Mutating a minibinder against a LysR family regulator

The site on this LysR family transcriptional regulator from Enterobacterales posed a problem of mixed chemistry. Its mostly helical surface presented aromatic rings, leucines, valines and methionines alongside glutamates and arginines. A binder had to shield the greasy groups from water while leaving the charges either solvated or paired.

Target sequence: MLKYGGCLDLWQQVFGISPARGFVMELKWFEDFLSVSHCYSFTRAASERNITQSALSRRIRQLEEWLGVVLFDRKTYPIRLTPEGEEFLHVAHATVFSMTRLRRSFRAKAHETDVTV

Starting minibinder, 79 residues: PSLAELAAAFAKDPDDEKVQKKLFKALVKELNKYVKEMREYAKFMEKRFKKAKTAKSKRIIVKGALFFFQVAMQELANQ

Predicted structure:
Amino acid sequence: MLKYGGCLDLWQQVFGISPARGFVMELKWFEDFLSVSHCYSFTRAASERNITQSALSRRIRQLEEWLGVVLFDRKTYPIRLTPEGEEFLHVAHATVFSMTRLRRSFRAKAHETDVTV
Amino acid sequence: PSLAELAAAFAKDPDDEKVQKKLFKALVKELNKYVKEMREYAKFMEKRFKKAKTAKSKRIIVKGALFFFQVAMQELANQ
């Protein structure tokens, strides 16, 4: 019996999110975006996220490719959000906030200790 | 008592009706929290979608919403 394959396949078909296309979108990429938007700096955000600046920059570009938009105006100092970046700011805040609350309300109480494999 | 504590008590005495009733009450309470959060998220995203003026903004909102539900369903299935 398929655990959740049919539901995930429908979502992938609707979104066009497919591992066969070279990457899978992850919640950490939303968090990376929030860190850059908060820090106004790829370098400071990379330090906050405990990754290299080049790795952070690559993840942000992959997020931009996934959305089909440019999120940051890199020609300004400090860097600024584009209009599309401002919309995604609202989306990313809501998504990360709600996922954190869902994880806490359902998984954390059931197990006392959250051991991720 | 937490859901985990009630599940443990059930495992020790599966025929204890007091534990059974408390367990179902806790299950309903946790499900209601989960459904409430998902519903509130969906309503927030729908409100933004209705306000969005460009195709790019609408795409951003819809992609974000569908990603959230994909991850939420995956998290639930991994319980």

All structures and outcomes here were computed predictions, and none was tested by experiment.

The starting binder met the target mainly through its third and fourth helices. Its Phe67 lay among target residues including Leu27, Phe30 and Trp66, and its Tyr41 hydrogen-bonded to target Thr95. Binder Glu37, Arg48 and Glu75 formed salt bridges with target Arg101, Glu87 and Arg103, respectively. Each variant was made from the best design so far, called the parent.

The first variant changed methionine 45 to phenylalanine; predicted binding was greatly diminished. In the parent, this third-helix methionine rested against target Val91, whereas the variant could not be placed reliably on the target. A rigid ring may have been too bulky for a space that suited a flexible chain. The starting design remained the parent.

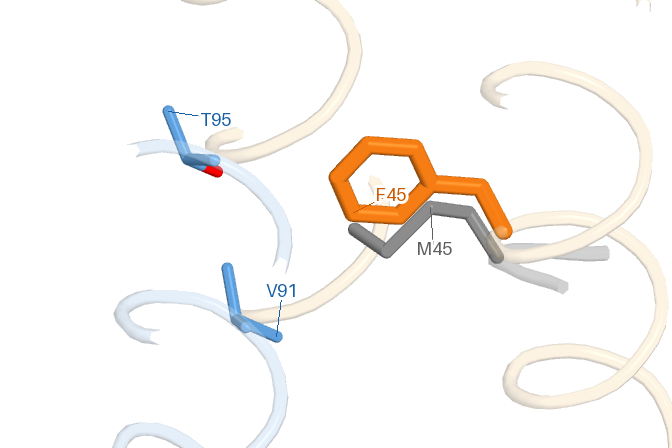
Methionine 45 to phenylalanine beside target Val91 and Thr95, with the old side chain gray, the new one orange and target residues blue. These views use one predicted model apiece and draw its polar contacts as dashes; some don't hold up in repeat predictions, and the text doesn't count them.

With alanine 4 to serine and glutamate 75 to arginine, predicted affinity came out about even with the parent. Position 4, in the first helix, had no stable target contact as either residue. In the fourth helix, Arg75 replaced the salt bridge to target Arg103 with a close approach of like charges, and leaned on target Met99. Binder Phe69 also lost contact with target Trp11. The salt bridge therefore seemed dispensable here, but neither mutation was kept.

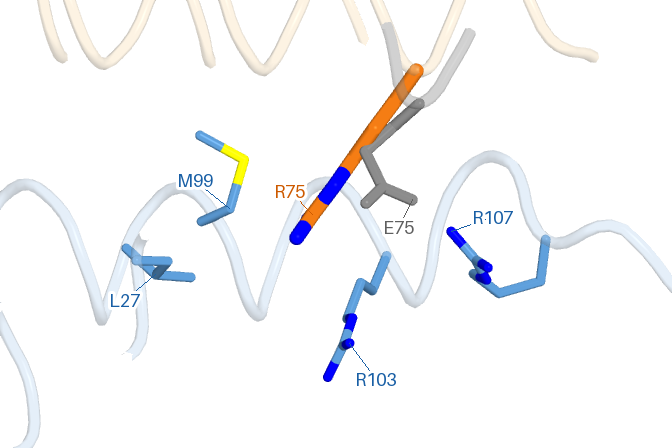
Glutamate 75 to arginine, with target Leu27, Met99, Arg103 and Arg107.

Applied to the parent, glutamine 79 to asparagine was roughly neutral for computed binding. The binder's terminal residue lay against target Phe106 before and after, so an amide shorter by one methylene apparently served as well. The parent was unchanged.

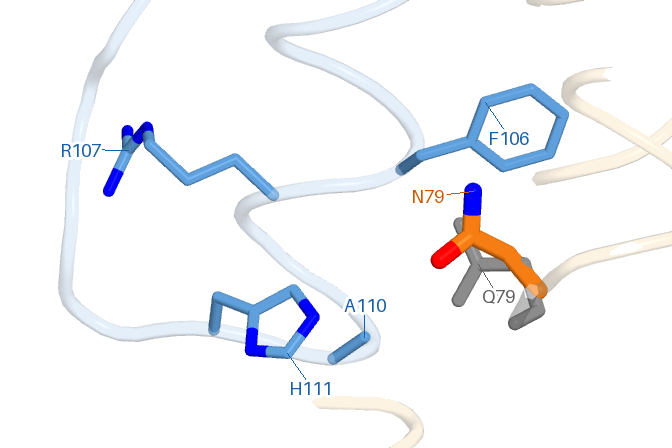
Glutamine 79 to asparagine, with target Phe106, Arg107, Ala110 and His111.

The substitution was phenylalanine 44 to proline; in predicted standing, it underperformed the parent. The ring had covered target Ala94 from the third helix, and proline made no lasting contact. Binder Glu37 also lost its hydrogen bond and packing with target Ser98, and binder Lys56 left target Val69. New contacts from binder Glu30 to target Phe106 and binder Ser57 to target Glu87 evidently did not compensate. Either the missing ring or proline's disruption of helical hydrogen bonding could have been responsible, and the variant was dropped.

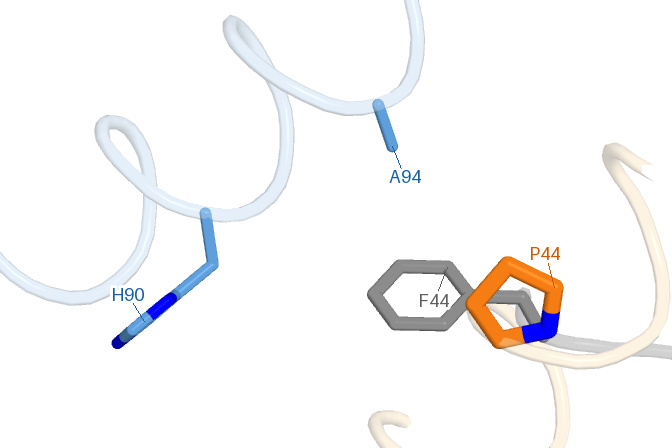
Phenylalanine 44 to proline, with target His90 and Ala94.

The next variant changed phenylalanine 24 to lysine; predicted binding was enhanced. Neither residue at this second-helix position held a contact with the target, and the only difference at the interface was that binder Phe69 left target Trp11. The contacts did not explain the gain. This variant became the parent.

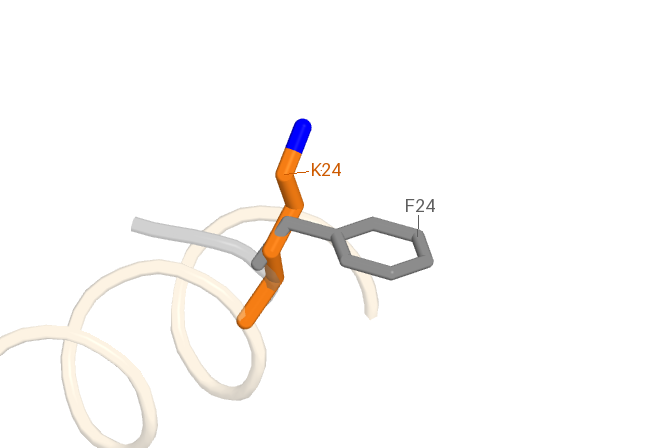
Phenylalanine 24 to lysine, with no target residue near enough to draw.

The modelled affinity of a variant with arginine 48 to leucine and valine 71 to glutamine came out about level with the parent. Leu48, in the third helix, stayed against target His90 but could not form the salt bridge to Glu87. Gln71, in the fourth, met target Met99 as valine had. At target Glu87, binder Ser57 gained a contact and binder Ile60 lost one. The pair suggested tolerance at both positions, although opposing effects might have cancelled. It was not carried forward.

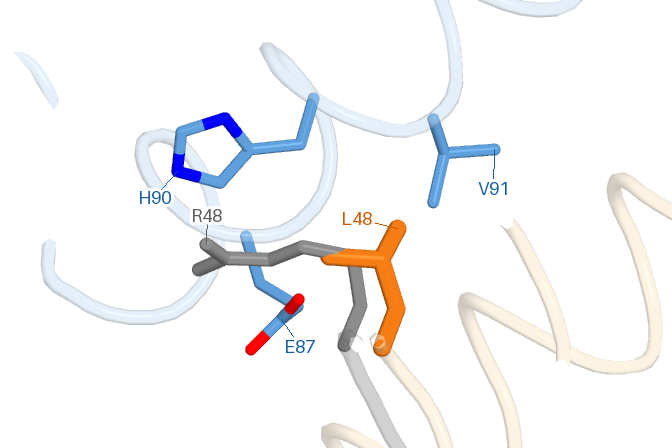
Arginine 48 to leucine, with target Glu87, His90 and Val91.

Applied together, arginine 48 to asparagine, glycine 64 to phenylalanine and phenylalanine 68 to glutamine strongly disfavored predicted binding. No dependable bound arrangement emerged. In the parent's fourth helix, Gly64 had just grazed target Trp66, Val91 and Thr95, while Phe68 covered target Thr95, Ser98, Met99 and Leu102. A ring in place of glycine may have held the helix away, and glutamine would have offered less nonpolar surface than phenylalanine. Asn48 also lacked the charge to pair with target Glu87. These effects could not be separated, and the set was discarded.

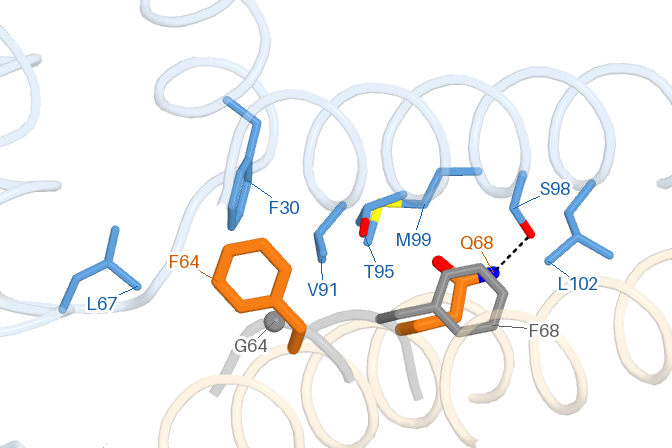
Phenylalanine 68 to glutamine and glycine 64 to phenylalanine, with target residues including Phe30, Val91, Thr95 and Met99.

Another variant changed leucine 76 to methionine; computed binding was essentially preserved. Leucine had rested on target Phe106 from the end of the fourth helix. Methionine only brushed target Tyr4 and Phe106, and the binder shifted on the target. The looser contact brought no evident advantage, so Leu76 stayed.

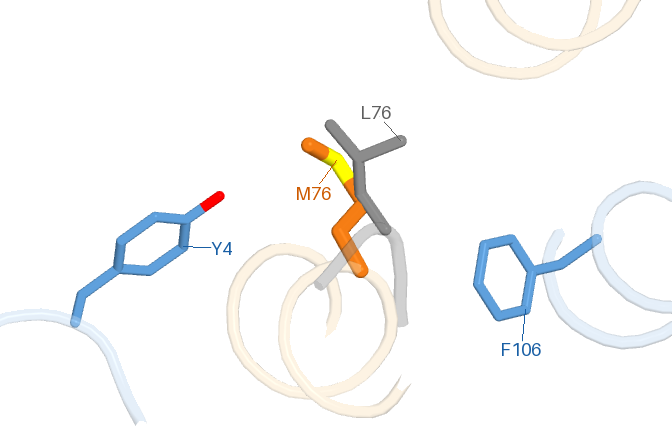
Leucine 76 to methionine, with target Tyr4 and Phe106.

The substitution set was phenylalanine 44 to glutamine and arginine 48 to lysine; it was predicted to underperform the parent. Gln44 merely skimmed target Ala94 and Ser98. Lys48 kept the contact with target His90 but, despite its charge, not the salt bridge to Glu87, against which binder Ser57 replaced Ile61. Since losing that bridge had been tolerated earlier, the missing ring seemed the likelier cause, consistent with the proline variant. Neither mutation was retained.

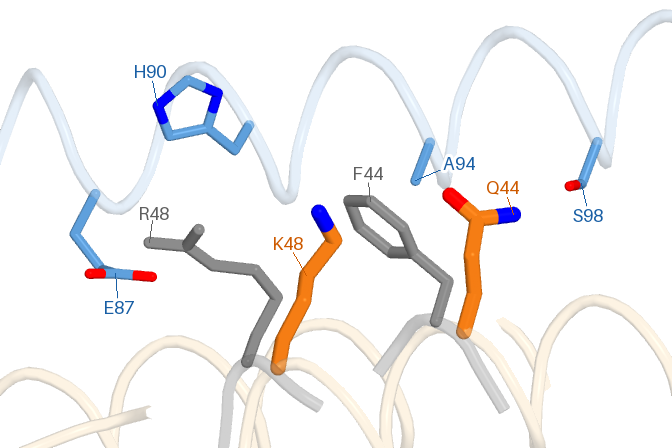
Arginine 48 to lysine and phenylalanine 44 to glutamine, with target Glu87, His90, Ala94 and Ser98.

A variant combined isoleucine 60 to phenylalanine with glutamate 75 to glutamine; predicted binding was diminished. Phe60, in the fourth helix, kept isoleucine's contacts with target Val69, Glu84, Glu87 and Phe88 and added Leu67. However, binder Arg59 lost its hydrogen bonds to the backbone of target Leu67 and Gly68, and binder Lys56 left target Glu84. Gln75 still touched target Arg103, without a salt bridge. The larger ring may have displaced its neighbors, outweighing new contacts from binder Glu30 and Met38 to target Phe106 and Leu102, though it was never tested alone. The parent stood.

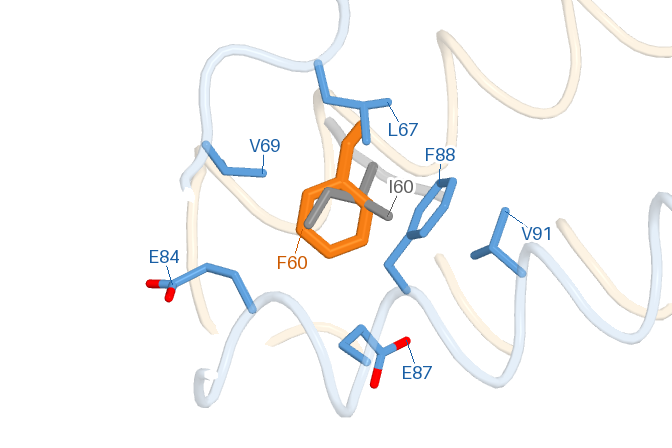
Isoleucine 60 to phenylalanine, with target Leu67, Val69, Glu84, Glu87, Phe88 and Val91.

With tyrosine 34 to methionine and valine 71 to glutamate, predicted affinity came out ahead of the parent. Met34, in the loop before the third helix, kept target Leu102 but gave up Phe106, which binder Glu30 now touched. Glu71 remained against target Met99, presumably through its methylenes. Binder Lys33 gained packing and a hydrogen bond to the backbone of target Ser105, while binder Phe68 and Gln70 lost target Leu102 and Trp11, respectively. A slimmer residue at position 34 may have let the loop region settle, but the credit belonged to the pair. Both mutations joined Lys24 in the new parent.

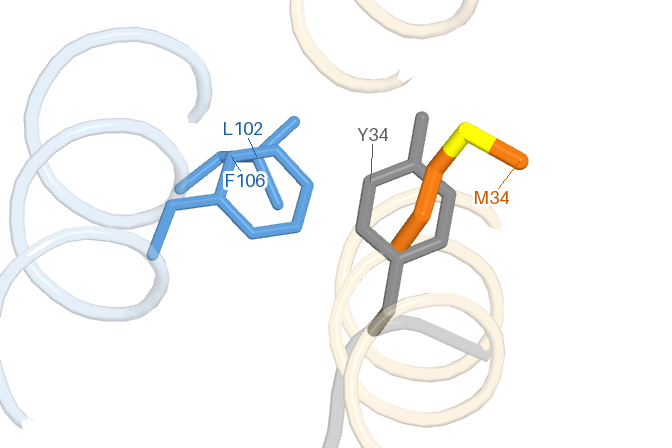
Tyrosine 34 to methionine, with target Leu102 and Phe106.

Applied to this parent, alanine 7 to glutamine, valine 62 to isoleucine and alanine 77 to glutamate disfavored modelled binding. Positions 7 and 62, in the first and fourth helices, had no persistent target contact before or after, while Glu77 newly reached target Tyr4 from the fourth helix. Binder Met34 took over target Phe106 from Glu30, and binder Glu37 gained a hydrogen bond to target Ser98, but binder Lys33 let go of target Ser105. This mixed exchange singled out no cause, and the variant was set aside.

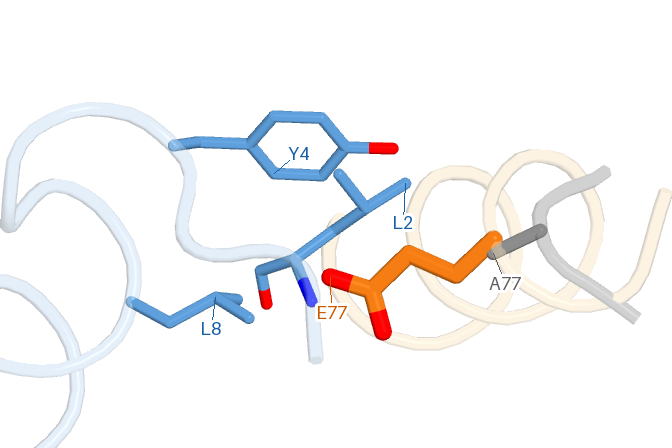
Alanine 77 to glutamate, with target Leu2, Tyr4 and Leu8.

The next variant carried glutamate 37 to proline and glutamate 75 to lysine; its predicted standing fell far below the parent's. Pro37 still touched target Arg101 and Leu102 from the third helix, but the salt bridge was gone and binder Lys36 now sat near the like-charged Arg101. Lys75 similarly faced target Arg103, which paired with binder Glu71 instead. Binder Glu30 and Lys33 lost their target contacts. Because a positive charge at position 75 had been tolerated in an earlier parent, the proline or the combined repulsions seemed more likely to blame than lysine alone. The pair was dropped.

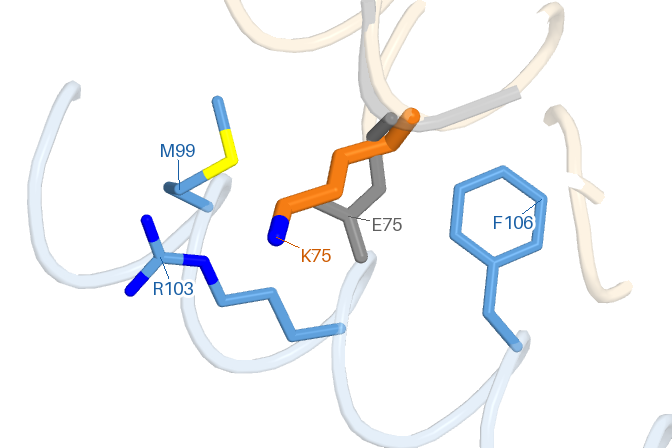
Glutamate 75 to lysine, with target Met99, Arg103 and Phe106.

A single mutation changed lysine 63 to histidine; predicted binding was about preserved. The fourth-helix histidine lay against target Trp66 and Leu67 as lysine had, but lacked its hydrogen bond to the Trp66 backbone. Packing thus appeared to matter more here than that bond. The parent kept Lys63.

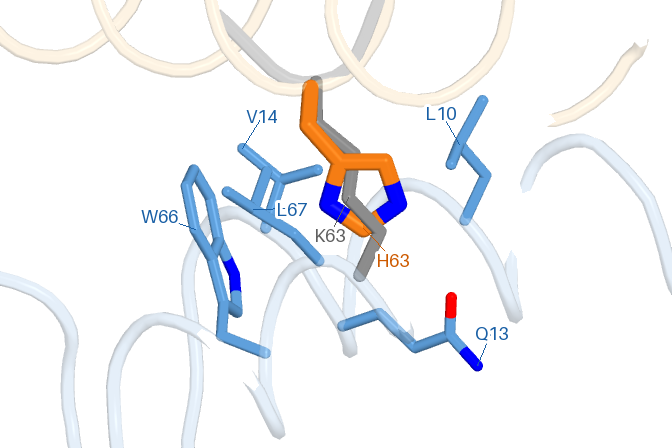
Lysine 63 to histidine, with target Leu10, Gln13, Val14, Trp66 and Leu67.

For alanine 7 to glutamine, phenylalanine 69 to tyrosine and glutamate 75 to leucine, computed affinity came out behind the parent. Neither position 7 nor fourth-helix position 69 held a stable target contact before or after. Leu75 lay across target Leu102, Arg103 and Phe106, and binder Glu71 took over the salt bridge to Arg103. Binder Met34 and Phe68 gained target Phe106 and Leu102, respectively, while binder Glu30 and Lys33 disengaged. The contacts gave no clear reason for the decline, although Gln7 had now appeared in two losing variants. The parent was retained.

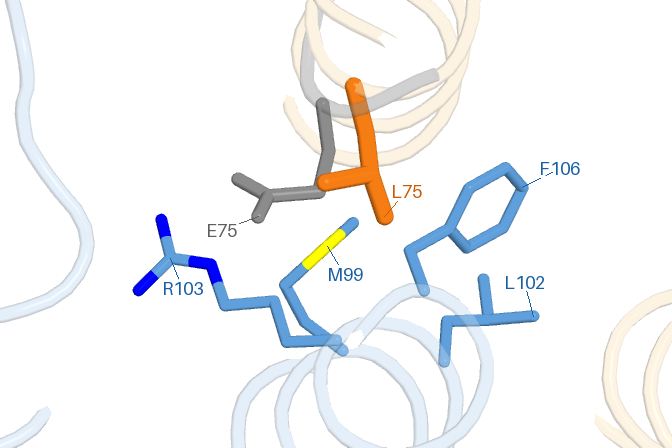
Glutamate 75 to leucine, with target Met99, Leu102, Arg103 and Phe106.

Applied to the parent, alanine 8 to lysine, lysine 36 to proline and glutamate 75 to leucine favored predicted binding. Lys8 lightly brushed target Gln13 from the first helix. Position 36 stayed off the target, near the start of the third helix, where proline is generally easier to accommodate than mid-helix. Leu75 again traded the salt bridge and target Met99 for a seat across Leu102, Arg103 and Phe106. Binder Phe44 gained target Val91, while binder Glu30 and Lys33 disengaged once more, so their contacts were apparently not essential. Leucine plausibly suited its largely nonpolar neighbors, but it had also appeared in a losing variant and could not take the credit alone. All three mutations were kept.

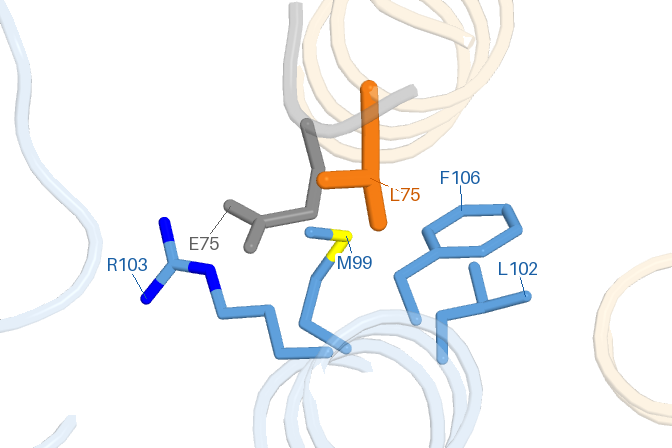
Glutamate 75 to leucine, shown among target Met99, Leu102, Arg103 and Phe106.

That variant was the best overall, with a confidently modelled interface and predicted binding far better than the start. It carried alanine 8 to lysine, phenylalanine 24 to lysine, tyrosine 34 to methionine, lysine 36 to proline, valine 71 to glutamate and glutamate 75 to leucine.

Final sequence: PSLAELAKAFAKDPDDEKVQKKLKKALVKELNKMVPEMREYAKFMEKRFKKAKTAKSKRIIVKGALFFFQEAMQLLANQ

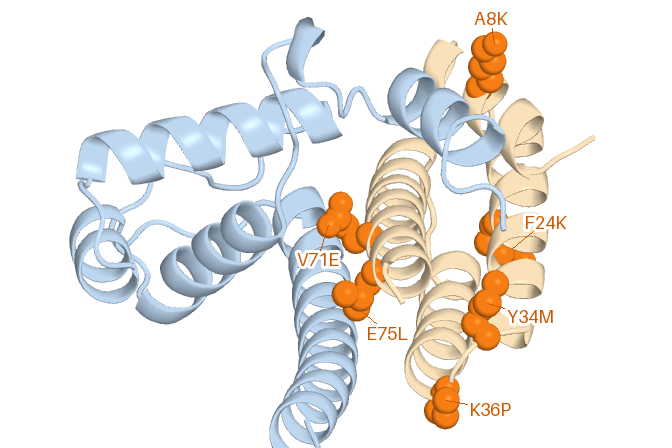
The final complex, with the target pale blue, the binder pale orange and side chains that differ from the start as orange spheres.

The predictions favored a binder that kept its closely fitted nonpolar core. In the fourth helix, that meant Ile60 against target Val69 and Phe88, Leu66 against target Trp11 and Phe15, Phe67 against target Phe30 and Trp66, and Phe68 against target Thr95 and Met99. In the third, it meant aromatic Tyr41 and Phe44 over the target stretch from His90 to Thr95, with flexible methionine at position 45. Binder Arg59 added hydrogen bonds to the target backbone. The roles of binder positions 41, 59, 66 and 67 were inferred from contacts alone, since they were never mutated.

The edges were more permissive: binder positions 48, 63, 71, 75, 76 and 79 each accepted a change without predicted loss. The favored combination had lysines at 8 and 24, methionine at 34, proline at 36, glutamate at 71 and leucine at 75, though only Lys24 was tested alone. The predictions argued against phenylalanine at 45 and against removing the ring at 44. On the evidence of combined mutations only, they also disfavored rings at 60 and 64, glutamine at 7 and 68, and proline at 37.